Substitutions in a minibinder against ClpS

The target is the ATP-dependent Clp protease adapter protein ClpS from Planctomycetota.

Target sequence: MLESDAWADEFTQRTSDRTATLDRAEPSPRKQPRYHVVLWDDDEHTFDYVIRMMRSLFGYSDERANQLADDVDRAGRAVCLTTSREHAELKRDQIHAFGRDTLVTSCLGSMSSTIEPSE

Starting binder sequence: QRSGPSGYSEEFVEAEAELNRQYDRREAELAALGEDSPEGVARLRAAIFRRFLELMEEDRRAQQ

In silico complex, binder last:
Amino acid sequence: MLESDAWADEFTQRTSDRTATLDRAEPSPRKQPRYHVVLWDDDEHTFDYVIRMMRSLFGYSDERANQLADDVDRAGRAVCLTTSREHAELKRDQIHAFGRDTLVTSCLGSMSSTIEPSE
Amino acid sequence: QRSGPSGYSEEFVEAEAELNRQYDRREAELAALGEDSPEGVARLRAAIFRRFLELMEEDRRAQQ
């Protein structure tokens, strides 16, 4: 927000100077595999923690975040998002950084997440 | 406000929502320029994640 555009401008400038012309500009092999971002249940995080995480990291509505939290609780896991590999890795890393649930005194860290091919 | 399970503020939630939108915009810009190679997107991912970690630390300090 305040200074976030500054980091983005630096990124864009460096990217634009690359030779993204003939061979790299053709997206013929765009049949990129899709990846699921999977959230795994545990006993260290509250239902509300999962809801807030889904809303914060994925921008989901209350209804969708509640549904995902319920899915994780009932099935032991749920797919939060299906996307490109690099984007899935970002979301997995964000989940792993989201932190412990301060309402659970035994909680030592974040929930577990993995990515897996959708095919 | 900070009563969420993680203790993160509404300000953090809104900032992360904006960061998600920035990721989408920048990824689309890379694709439009033909620069959405794995390396190009990995640089975007790293920049976004670094900013995300900064937001989390700022929020944690603000709630001490």

Nothing here has been measured in an experiment: the structures and the effects on binding are all computed predictions.

Round 1 applies E35F+M56V to the starting binder, which is the first baseline, and the result is predicted to bind far more weakly. The variant has no reliable bound pose, leaving only the old contacts to reason from. Binder M56, in the second helix, rests on target A97 and F98, while loop residue E35 only grazes target R18. Valine is shorter than methionine and may fail to reach that nonpolar patch.

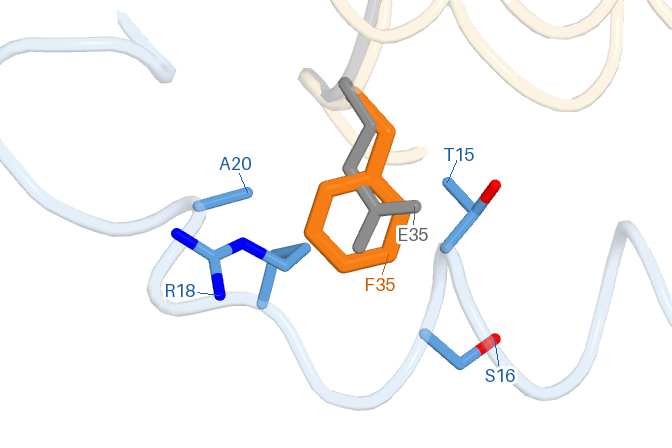
E35F overlaid on the baseline pose, with the old side chain in gray, the new one in orange, and target T15, S16, R18 and A20 in blue. Only one of the repeated predictions is pictured each time, with dashes for its possible hydrogen bonds; some don't hold up in repeat predictions, and the text doesn't count them.

Round 2 assesses E29D+F49Y+F52Y, and the variant is expected to bind far less strongly than the baseline. Its placement is uncertain. In the baseline's second helix, F49 lies against target L90, D93, Q94 and A97, and F52 against target L57 and Q94. Tyrosine adds a hydroxyl to each ring, which could be costly to bury without a partner. Binder E29, in the first helix, has no lasting contact.

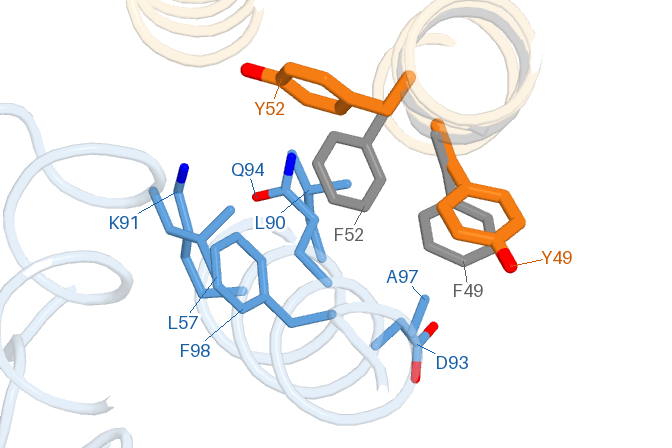
F49Y and F52Y overlaid on the baseline pose, with target L57, L90, D93, Q94 and A97.

In round 3, introducing Q22T+P38Y sharply decreases predicted affinity, and no dependable pose emerges. Binder Q22 in the first helix only brushes target W7, as P38 in the second does target E86. Such light contacts do not explain the loss.

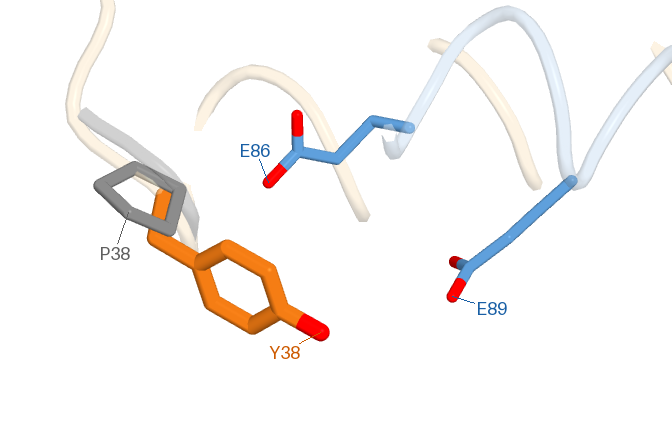
P38Y overlaid on the baseline pose, beside target E86 and E89.

Round 4 alters the binder by D36A+I48F, and its modelled grip loosens greatly, with no clear pose remaining. Alanine cannot keep the salt bridge from binder loop residue D36 to target R30. Phenylalanine also brings a larger, flatter shape to the second helix, where I48 meets target W7 and L90. Either change could be responsible.

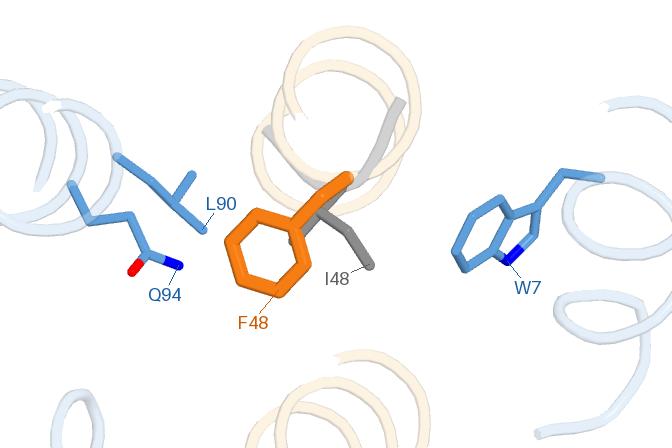
I48F overlaid on the baseline pose, with target W7, L90 and Q94.

Following P5A+R45G+F52M in round 5, the binder is predicted to bind far more weakly and cannot be placed reliably. Binder R45 lies along target E86, E89 and L90 and forms salt bridges with target E89 and D93. Glycine removes that side chain and tends to destabilize helices. The binder also gives up its ring at 52 and a loop proline whose backbone hydrogen bonds to target T102.

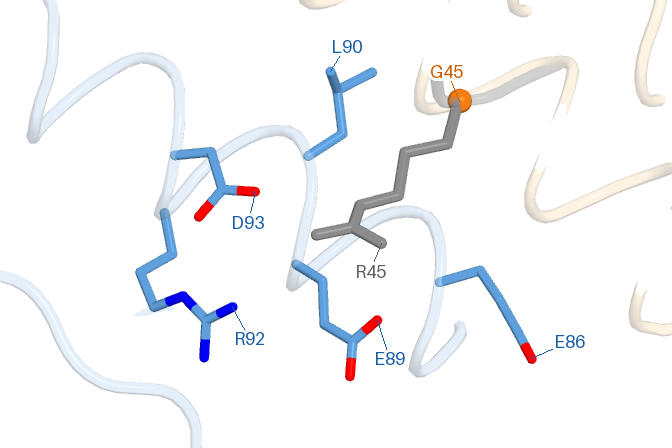
R45G overlaid on the baseline pose, with target E86, E89, L90 and D93.

Round 6 tests Y23L+R45I, and computed binding is much weaker than the baseline's, with no trustworthy pose. Binder Y23, in the first helix, covers target H87 and L90, which the smaller leucine may do less well. Isoleucine at 45 offers some bulk but no positive charge for the target's acidic side chains.

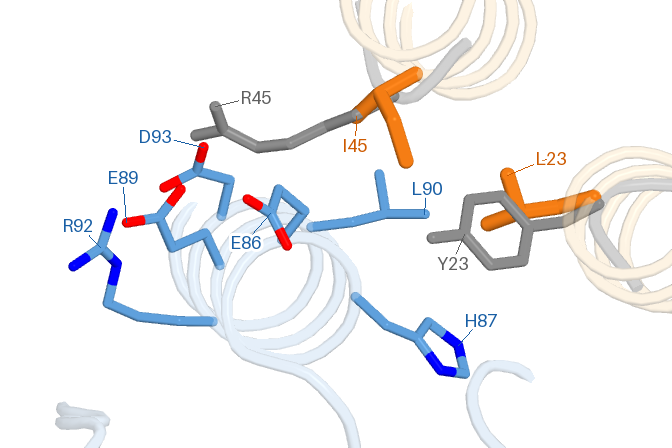
R45I and Y23L overlaid on the baseline pose, with target E86, H87, E89, L90 and D93.

Introducing S6E+E27K in round 7 greatly lowers predicted affinity and leaves the pose unresolved. Binder S6, in the N-terminal loop, sits against target Y49, where a longer, charged glutamate may fit poorly. The charge reversal in the first helix affects a residue that hardly reaches target S84.

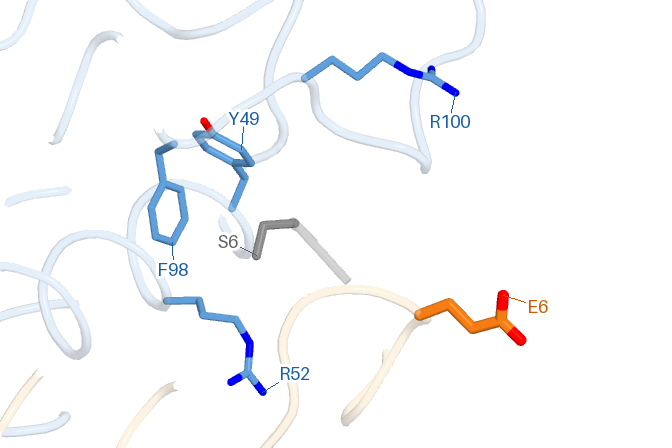
S6E overlaid on the baseline pose, with target Y49, R52, F98 and R100.

In round 8 the binder takes Y23F+S37P, and its predicted hold becomes much looser, without a convincing pose. Phenylalanine keeps the ring that meets target H87 and L90, and binder S37 has no stable partner, so the contacts offer little explanation. Proline might distort the loop between the helices.

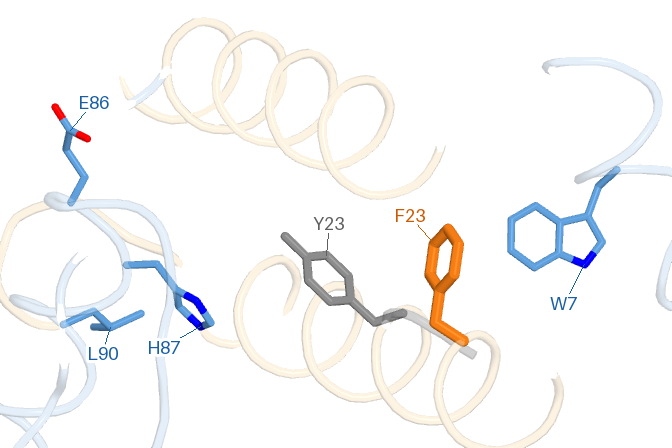
Y23F with target W7, E86, H87 and L90.

After Q22E+E35L+F52M in round 9, the binder is expected to bind far more weakly, and its position is again uncertain. Binder Q22 and E35 are marginal to the interface, whereas F52 presses on target L57 and Q94. Trading that rigid ring for flexible methionine is a plausible cause, as in round 5, though neither round isolates it.

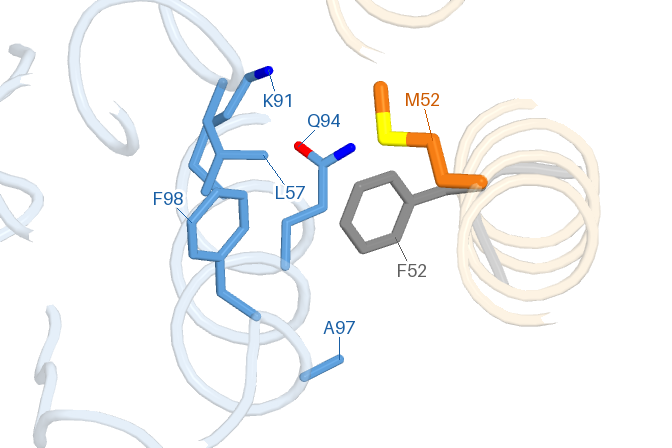
F52M overlaid on the baseline pose, with target L57, Q94, A97 and F98.

Round 10 examines L33I+E39Y, which is predicted to bind far less strongly than the baseline and yields no reliable pose. Neither binder L33 in the first helix nor E39 in the second touches the target consistently, so the contacts leave this result unexplained.

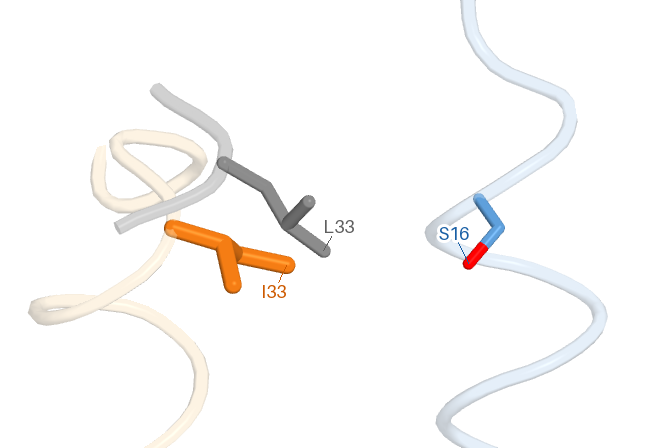
L33I overlaid on the baseline pose, with target S16.

In round 11, introducing F12L+G34N+E35P cuts computed affinity steeply, and no clear pose is found. Binder F12, in the first helix, skims target S56 and F98, while loop residues G34 and E35 skim target R24 and R18. Losing a glycine and gaining a proline restricts the loop, which may matter more than these faint contacts.

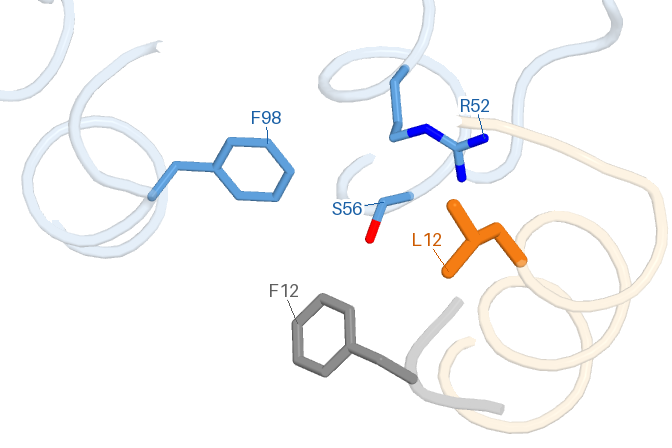
F12L overlaid on the baseline pose, with target R52, S56 and F98.

Round 12 alters the binder by Q1L+P5S. Its modelled grip tightens greatly, and this variant becomes the baseline. Where binder Q1 has no lasting contact, L1 nestles among target H45, F47, V50, A69 and D73, and its backbone hydrogen bonds to target D41, D42 and D73. ClpS is well known for recognizing bulky hydrophobic N-terminal residues such as leucine. The pocket appears to suit both parts of L1, with nonpolar walls for the side chain and acidic groups for the free amino terminus.

The pose shifts as well. Binder R2 now hydrogen bonds to the backbone of target D43 and H45 and leans on target T46. Binder S5 lacks the proline's backbone bond to target T102 and only grazes target D48 and L103, while binder Y8 leaves target F98 and binder E16 leaves target L57. The new anchor probably outweighs these losses, although P5S may contribute by freeing the loop.

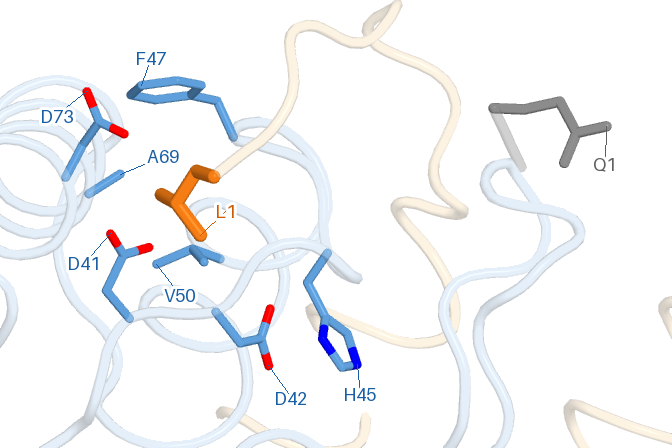
Q1L, with the earlier binder overlaid on the variant's pose, among target D41, D42, H45, F47, V50, A69 and D73.

Following L1M+M56I in round 13, the binder is predicted to bind far more weakly. The pose moves, and binder M1 touches target H45, T46 and F47 without leucine's backbone hydrogen bonds or its contacts with target V50 and A69. Binder I56 only brushes target A97 and F98, where methionine rests on F98. Binder E16 gains contacts with target L57 and Q94, apparently too little to offset weakening at both sites.

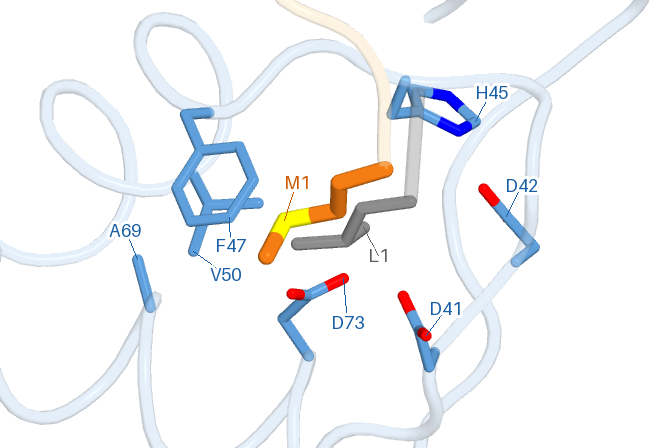
L1M with target D41, D42, H45, F47, V50, A69 and D73.

Round 14 assesses Y8F+E10D+I48Y. The variant is expected to bind far more strongly than the baseline, and replaces it. Binder Y48 keeps isoleucine's contacts with target W7 and L90 and adds hydrogen bonds to target K91 and Q94, suggesting that a ring with a polar tip suits this mixed surface. The phenylalanine of round 4 lacks that tip, but comes with another substitution on another baseline, so the comparison is loose.

In the binder's loop, Y8 contacts only target R52, whereas F8 also reaches target Y49 and F98 and makes a backbone hydrogen bond to R52. At binder position 10, in the first helix, the shorter aspartate moves the salt bridge from target R55 to R52. Binder S6 gains contacts with target D48 and Y49, although the salt bridge from binder R45 to target E89 is among those lost. No single substitution can be given the credit.

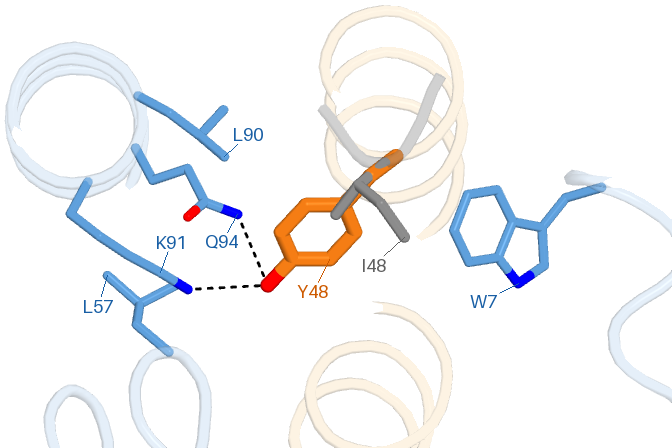
I48Y with target W7, L57, L90, K91 and Q94.

Introducing L1V+E16V+L19F in round 15 decreases predicted affinity. Binder V1 retains the terminal hydrogen bonds and contacts with target F47 and D73, but no longer reaches target V50 and A69, suggesting that it is too short to fill the pocket. In the binder's first helix, V16 meets target S56 as glutamate does, and F19 adds target L2 to the existing contact with target W7.

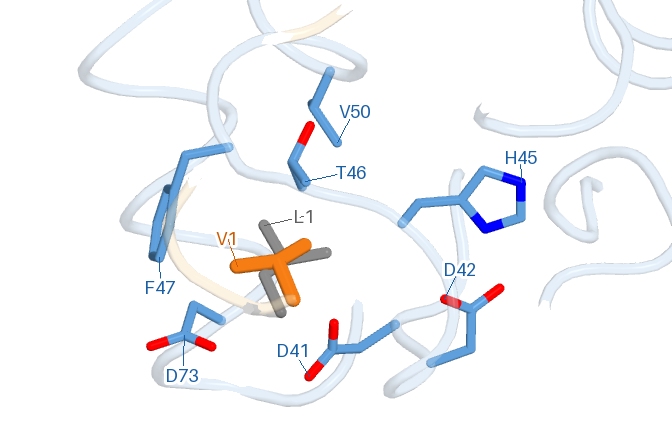
L1V with target D41, D42, F47, V50 and D73.

Round 16 changes the binder by G40A+F49Y, and its computed hold loosens drastically, leaving no dependable pose. In the binder's second helix, G40 scarcely meets target F11, but F49 sits against target L90, D93 and Q94. F49Y also features in the large loss of round 2, hinting that a hydroxyl is unwelcome here, though both rounds include other changes.

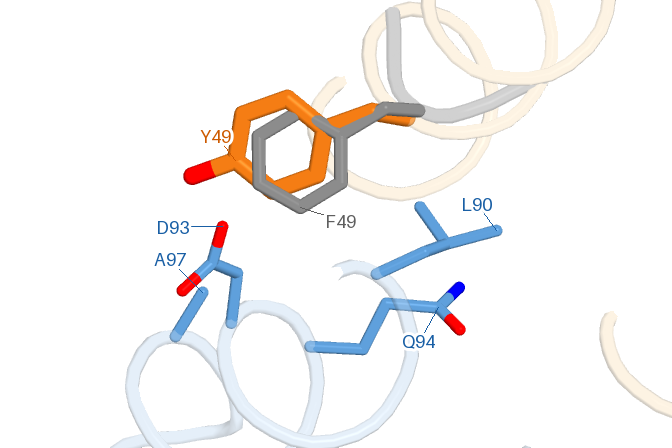
F49Y overlaid on the baseline pose, with target L90, D93, Q94 and A97.

With L1M+Q22E+F52M in round 17, the binder is predicted to bind far more weakly and cannot be positioned with confidence. All three sites are engaged in this baseline. Binder L1 fills the pocket, Q22 touches target D5 and hydrogen bonds to target W7, and F52 spans target L57, Q94, A97 and F98. Glutamate could be repelled by target D5, and the methionines may match their sites less closely in shape.

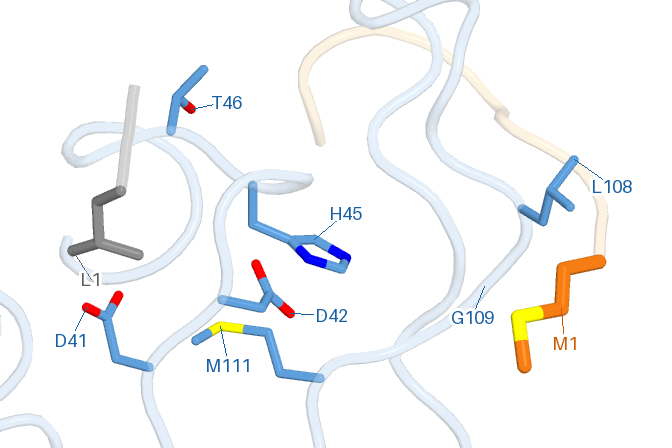
L1M overlaid on the baseline pose, with target D41, D42, H45, T46 and M111.

Round 18 tests S6W+L30Y, and modelled binding is far weaker than the baseline's. Binder W6 keeps the backbone hydrogen bond to target D48 but loses the one made by serine's side chain. It spreads onto target R52 and F98, while binder F8 loses its contacts with target Y49 and R52, so the large ring seems to displace its own neighbor. Binder position 30, in the first helix, only grazes target F11 either way.

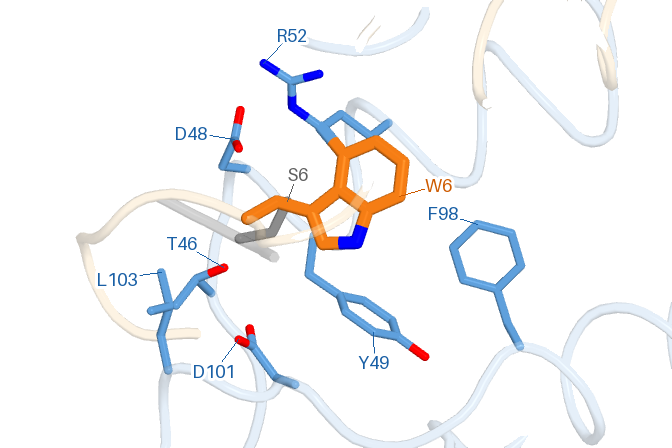
S6W with target D48, Y49, R52 and F98.

In round 19, introducing S3P+E16L increases predicted affinity, and both substitutions are kept. Binder L16 retains the contact with target S56 and adds target F98, whose ring is a more natural partner for leucine than for a charged glutamate. The shorter valine of round 15 meets only target S56. Binder P3 lightly touches target T46 and F47 and might stiffen the loop behind the anchor. Either change may help, despite binder F12 losing contact with target F98, and binder N20 with target L57 and F58.

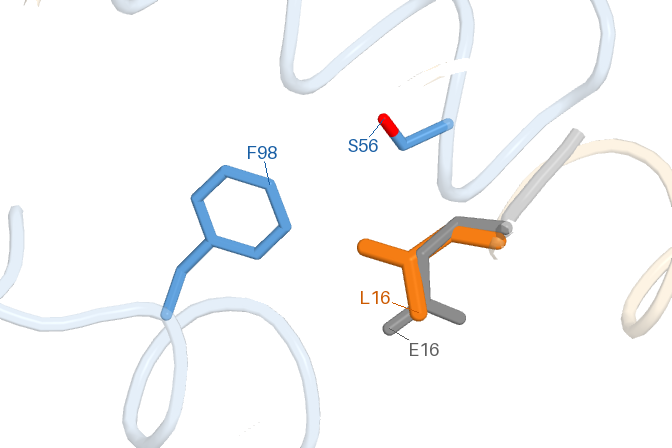
E16L with target S56 and F98.

The best design overall is the round 19 variant, which carries Q1L+S3P+P5S+Y8F+E10D+E16L+I48Y. Its interface is modelled with confidence, and it is predicted to bind far more strongly than the starting binder.

Final binder sequence: LRPGSSGFSDEFVEALAELNRQYDRREAELAALGEDSPEGVARLRAAYFRRFLELMEEDRRAQQ

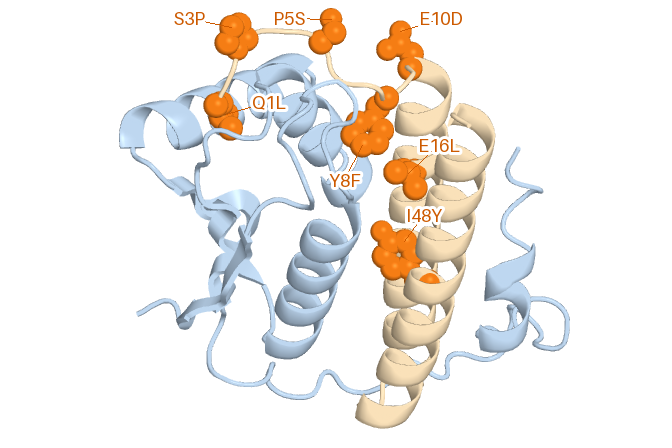
The whole final complex, with the target in pale blue, the binder in pale orange and the side chains that differ from the start as orange spheres.

The predictions favor a binder that begins with leucine, its side chain reaching target F47, V50, A69 and V72 and its backbone bonded to target D41, D42 and D73. Behind this anchor, binder R2 pairs with the target's backbone and forms a salt bridge with target E44. A small hydrogen-bonding serine at binder position 6 suits target D48, phenylalanine at 8 suits target Y49 and F98, aspartate at 10 pairs with target R52, and leucine at 16 reaches target F98.

Along the helices, the favored design keeps a neutral, polar Q22 beside target D5 and W7, and places Y48 where it can both lie against target W7 and L90 and hydrogen bond to target K91 and Q94. Nonpolar binder F49, F52 and M56 cover the target helix from L90 to F98.

The predictions disfavor variants with valine or methionine at binder position 1, a large side chain at 6, loss of arginine at 45, tyrosine at 49, tyrosine or methionine at 52, or a beta-branched residue at 56. Because every round combines substitutions, each of these preferences remains an inference, best supported where the old and new contacts can both be compared.